Nanobody mutations at the RPAC2 interface

The target is RPAC2, a subunit of DNA-directed RNA polymerases I and III, from Neoptera: MGRLAEIAGDAATGDKSRTFVFQDEGHTLGNVLRSVISQYPDVQFCGYTVPHPSEAKMHFRIQMKRGRAVDALRQGLEDVEKLCDHTTKTFTRAWESYKQSTSVE

The starting nanobody is: QGQLVESGGGLVQPGGSLRLSCADAGSLFIIYPMAWYRQAPGKERELVARITTDGDTDYADFVKGRFTISRDNAKSTLYLQMNSLKPEDTAMYYCAREFSSGKDFPPYWGQGTRVTVSA

The site is mostly helical, and numbering runs sequentially along each chain, without an antibody scheme. The nanobody's CDR1 loop lies against target residues Val36, Gln39, Asp79, Lys82, Leu83 and His86, while CDR3 meets Tyr40, Pro41, Asp71, Ala72, Gln75 and Glu78. All structures and binding effects here are model predictions, so experiments could show something different. Each step mutates the parent sequence, meaning the best design so far, and is compared with it.

The first step is I30T/F105Y, and computed binding goes down. In the parent sequence, binder Ile30 rests on target His86, and binder Phe105 sits among target Tyr40, Asp71, Ala72 and Gln75. Both mutations add a hydroxyl at a packing position, but the variant cannot be placed reliably, so neither can be singled out.

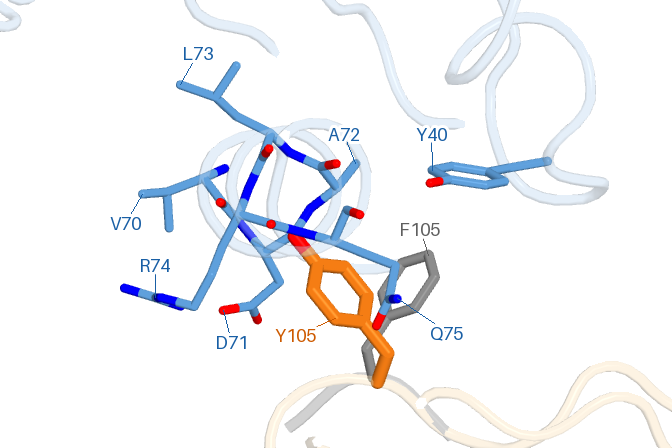
F105Y is overlaid on the parent's pose, with the old side chain gray, the new one orange, and target residues including Tyr40, Asp71, Ala72 and Gln75 blue. Here and below, any dashes link polar atoms that lie close in one sampled model; only those that persist from model to model count as bonds in the text.

With L28Y/I30P, computed binding goes up, and both mutations are kept. Binder Tyr28 retains leucine's packing against target Val36, Gln39 and Leu83 and adds a hydrogen bond to Ser35, while Pro30 takes over the contact with target His86. Hydrogen bonds to target Gln39 and Gln75 also rearrange. Tyrosine plausibly suits a hydrophobic patch with a polar rim, though this step cannot divide the credit.

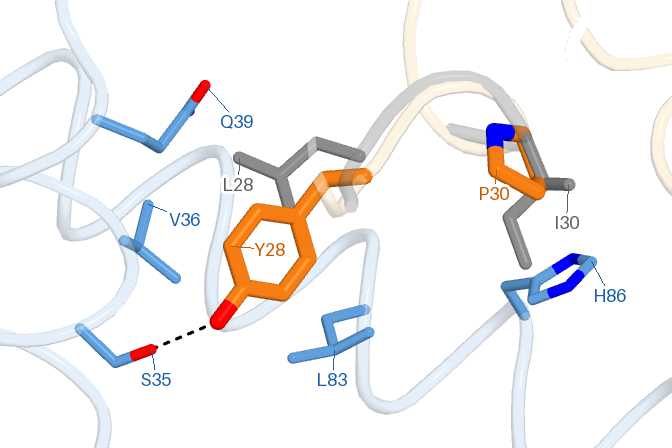
L28Y/I30P is shown with target Ser35, Val36, Gln39, Leu83 and His86.

F99Y raises computed binding and joins the parent sequence. Either ring lies against target Tyr40 and Gln75, so the local contacts do not explain the gain. Elsewhere, binder Gln3 picks up a hydrogen bond to the backbone of target Gln39, and binder Phe105 regains contact with target Asp71.

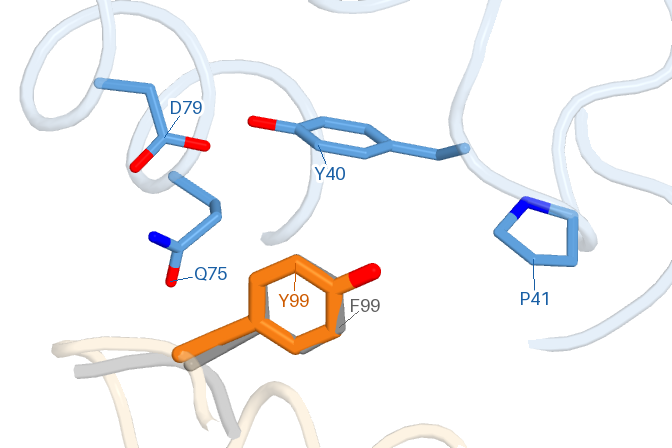
F99Y is shown with target Tyr40, Pro41, Gln75 and Asp79.

Y99I sends computed binding down. Isoleucine still touches target Tyr40 and Gln75, and even adds Pro41 and a backbone hydrogen bond to Gln75. However, other binder residues lose polar links to target Gln39, Glu78 and Lys89. An aromatic ring here may support the wider interface better.

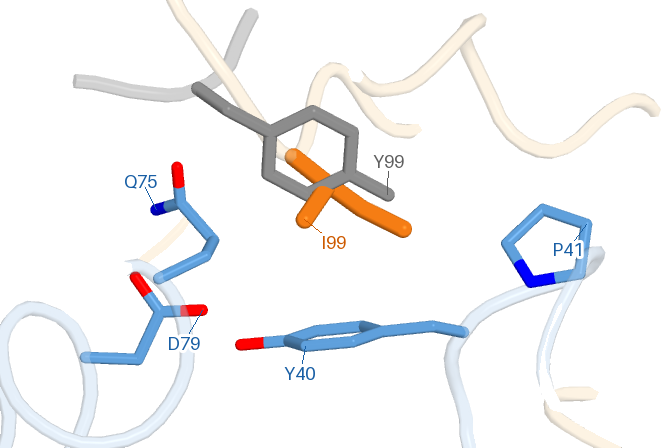
Y99I appears beside target Tyr40, Pro41, Gln75 and Asp79.

After Y28I/Y32H, computed binding drops sharply. Binder Ile28 touches target Val36, Gln39 and Tyr40 but gives up Ser35 and Leu83. Binder His32 keeps tyrosine's hydrogen bond to target Asp79, without the packing there or the bond to Gln39. On this step alone, either mutation could be responsible.

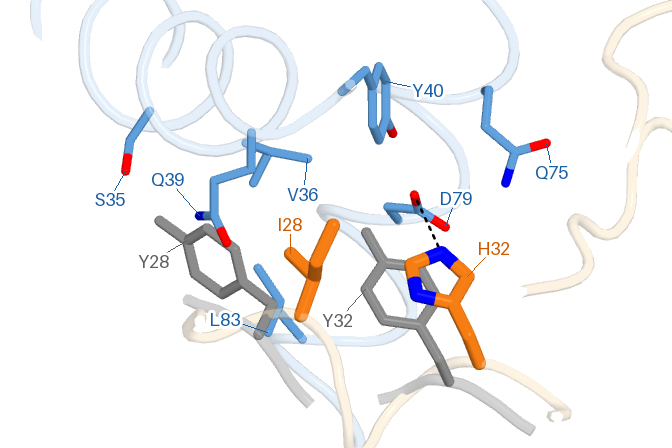
Y28I/Y32H is shown with target residues including Ser35, Gln39, Asp79 and Leu83.

The next step, R97K/Y99T, lowers computed binding. Binder position 97 only grazes the target with either side chain, while Thr99 keeps target Gln75 but loses Tyr40. The missing ring contact is a plausible cause, although the two mutations are not tested separately.

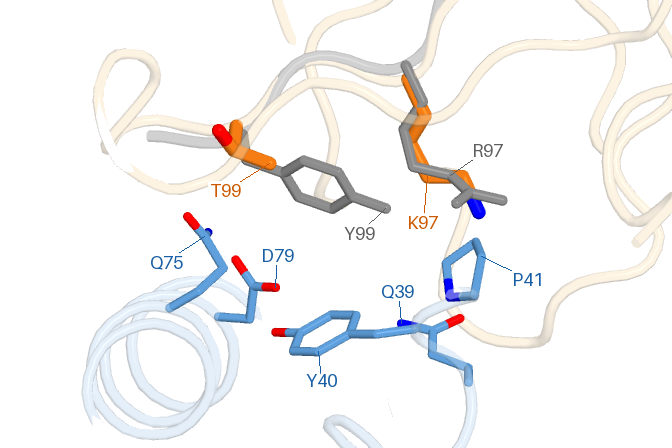
R97K/Y99T is shown with target Gln39, Tyr40, Pro41, Gln75 and Asp79.

F105L takes computed binding far down. Leucine holds on to target Tyr40 and Gln75 but no longer reaches Asp71 or Ala72, suggesting a poorer fit to this patch. A new salt bridge between binder Asp104 and target Arg74 apparently cannot compensate.

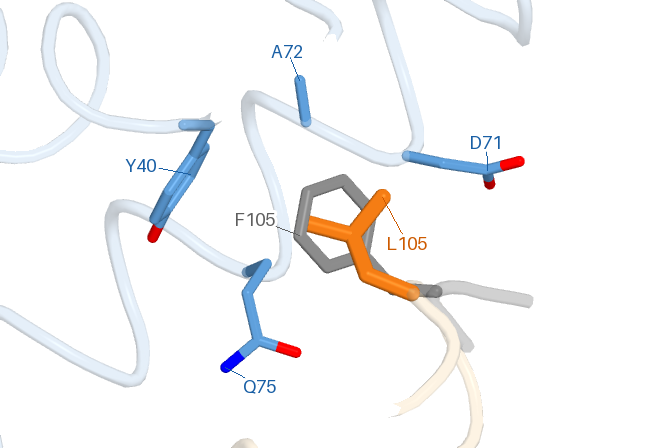
F105L appears among target Tyr40, Asp71, Ala72 and Gln75.

With I31Y, computed binding falls steeply. Binder Ile31 nestles among target Asp79, Lys82, Leu83 and His86, and the tyrosine variant has no dependable modelled arrangement. The ring may simply be too bulky to lie against this helix.

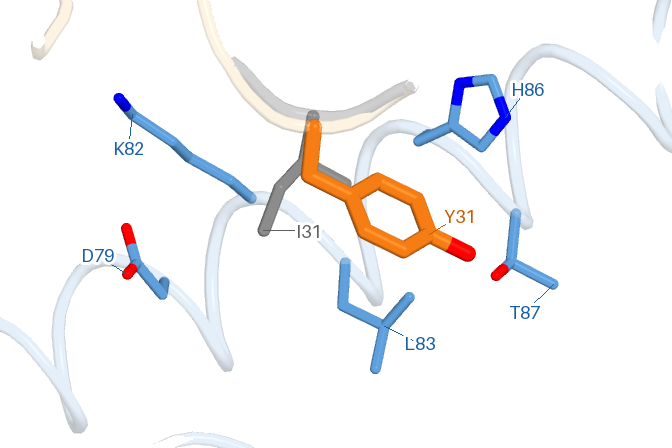
I31Y is overlaid on the parent's pose near target Asp79, Lys82, Leu83, His86 and Thr87.

Y32H alone leaves computed binding about level and is not kept. Histidine merely brushes target Asp79, whereas tyrosine hydrogen-bonds to both Asp79 and Gln39, so those bonds seem dispensable here. This points to Y28I, alone or in combination, as the source of the loss in Y28I/Y32H.

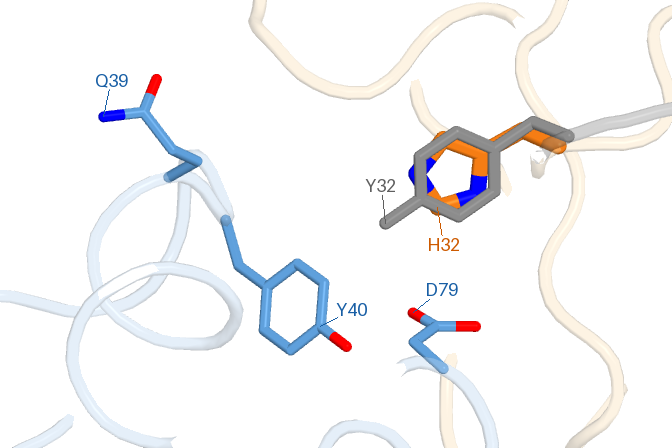
Y32H is shown with target Gln39, Tyr40 and Asp79.

F105I brings computed binding up and is carried forward. Like phenylalanine, isoleucine contacts target Tyr40, Ala72 and Gln75, but it trades Asp71 for Pro41. Binder Gln3 and Ser27 also gain contacts with target Gln39, while Tyr32 loses its bond there. Since the equally sized leucine fares so poorly, shape probably matters more than hydrophobicity alone.

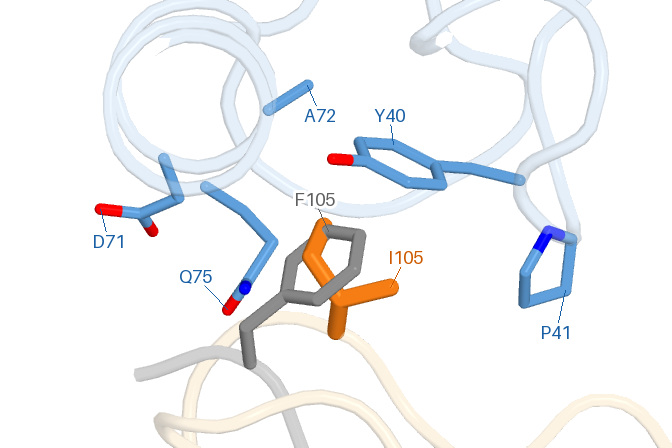
F105I appears among target Tyr40, Pro41, Asp71, Ala72 and Gln75.

For Y99D, computed binding goes down by a wide margin. In the parent sequence, binder Tyr99 now covers target Tyr40, Pro41 and Gln75, while the variant's placement is too uncertain to read. Aspartate removes the ring and could bring a negative charge near target Asp79, both plausible penalties.

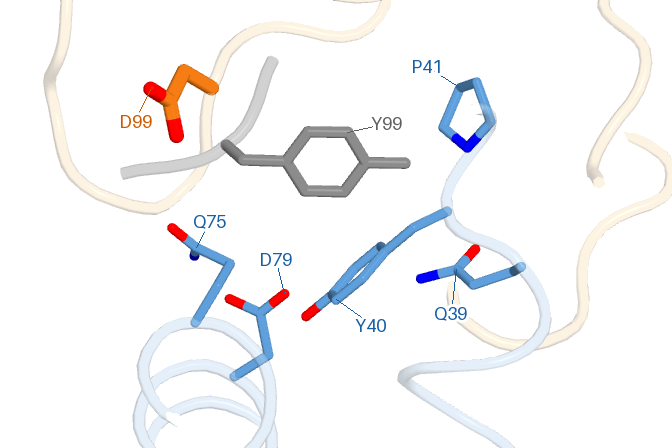
Y99D is shown with target Gln39, Tyr40, Pro41, Gln75 and Asp79.

P30V makes little difference to computed binding, so proline stays. Valine leans on target His86 as proline does, although binder Ile31 loses its own contact with that residue. The proline ring does not appear essential.

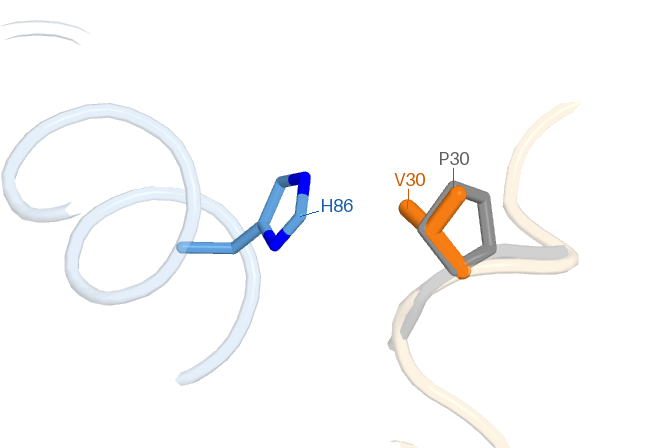
P30V appears beside target His86.

G26L/Y108R lowers computed binding greatly. Binder position 26 hardly meets target Gln39 before or after, while Arg108 replaces tyrosine's packing on target Pro41 with glancing contacts. Binder Gln3 and Ser27 also lose hydrogen bonds to target Gln39. Either the lost ring or the loss of a flexible glycine could contribute.

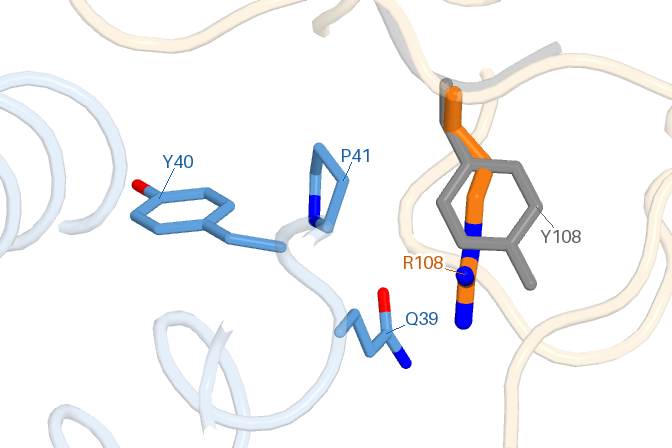
Y108R is shown with target Gln39, Tyr40 and Pro41.

With P30L/S100R, computed binding goes down heavily. Binder Leu30 still meets target His86, but Arg100 loses serine's hydrogen bond to target Lys82 and only skims Gln75. Binder Gln3 and Ser27 again lose bonds to target Gln39. A long, positive side chain near that lysine may be unfavorable, though its effect is not isolated.

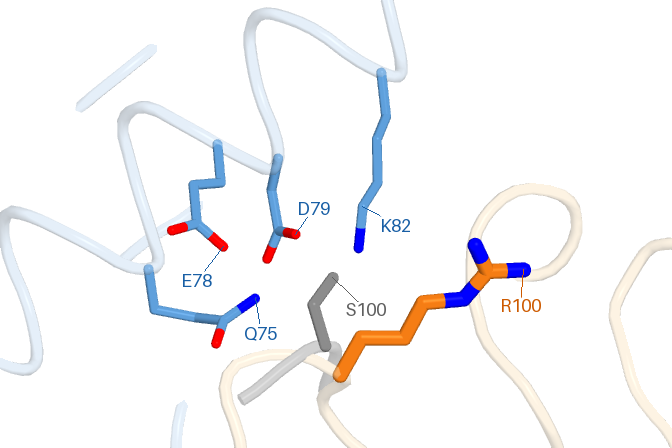
S100R is shown with target Gln75, Glu78, Asp79 and Lys82.

Y28L, which restores the starting residue, brings a large fall in computed binding. Leucine retains target Val36, Gln39 and Leu83 but loses both the packing and the hydrogen bond at Ser35, and other binder contacts with Gln39 thin out. This isolates the value of binder Tyr28 and suggests that its reach to the serine matters.

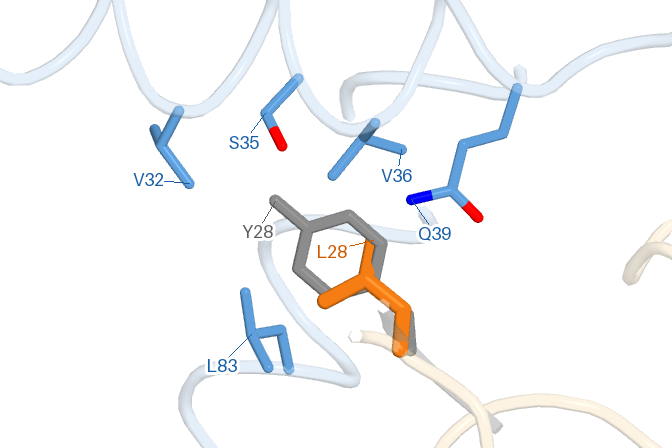
Y28L appears among target Val32, Ser35, Val36, Gln39 and Leu83.

Y32T drives computed binding far down. Binder Tyr32 lies against target Asp79 and hydrogen-bonds to it, whereas the threonine variant yields no trustworthy pose. Given that histidine is tolerated in an earlier parent sequence, a flat ring may matter more than the hydrogen bond.

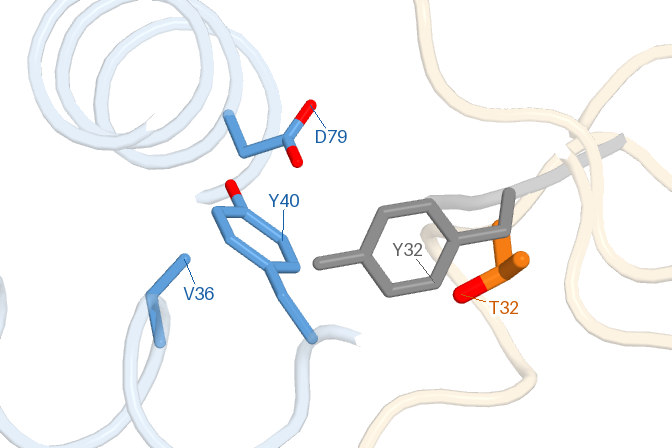
Y32T is shown with target Val36, Tyr40 and Asp79.

The best design overall carries L28Y/I30P/F99Y/F105I. Its computed binding is far above that of the start, and its interface is predicted with moderate confidence. Its sequence is: QGQLVESGGGLVQPGGSLRLSCADAGSYFPIYPMAWYRQAPGKERELVARITTDGDTDYADFVKGRFTISRDNAKSTLYLQMNSLKPEDTAMYYCAREYSSGKDIPPYWGQGTRVTVSA

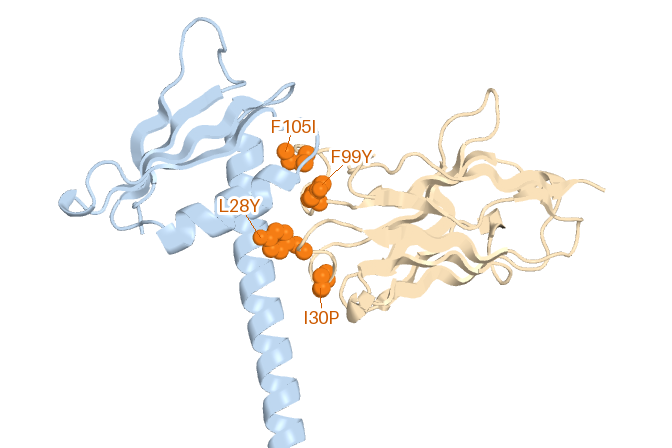
The whole final complex shows the target in pale blue and the binder in pale orange, with the side chains changed by L28Y/I30P/F99Y/F105I as orange spheres.

Against this target, the predictions favor close packing from both CDR1 and CDR3. In CDR1, they favor tyrosine at binder position 28, covering target Val36 and Leu83 while bonding to Ser35, and isoleucine at 31 against the helix from Asp79 to His86. Binder position 30 accepts compact proline or valine, and position 32 appears to need a ring, either tyrosine or histidine.

In CDR3, they favor binder Tyr99 and Ile105 around target Tyr40, Pro41 and Gln75. Keeping binder Gly26, Ser100 and Tyr108 is prudent, although that evidence comes only from paired mutations. The changes to avoid for predicted binding are leucine or isoleucine at 28, tyrosine at 31, threonine at 32, leucine at 105, and loss of the ring at 99, especially to aspartate.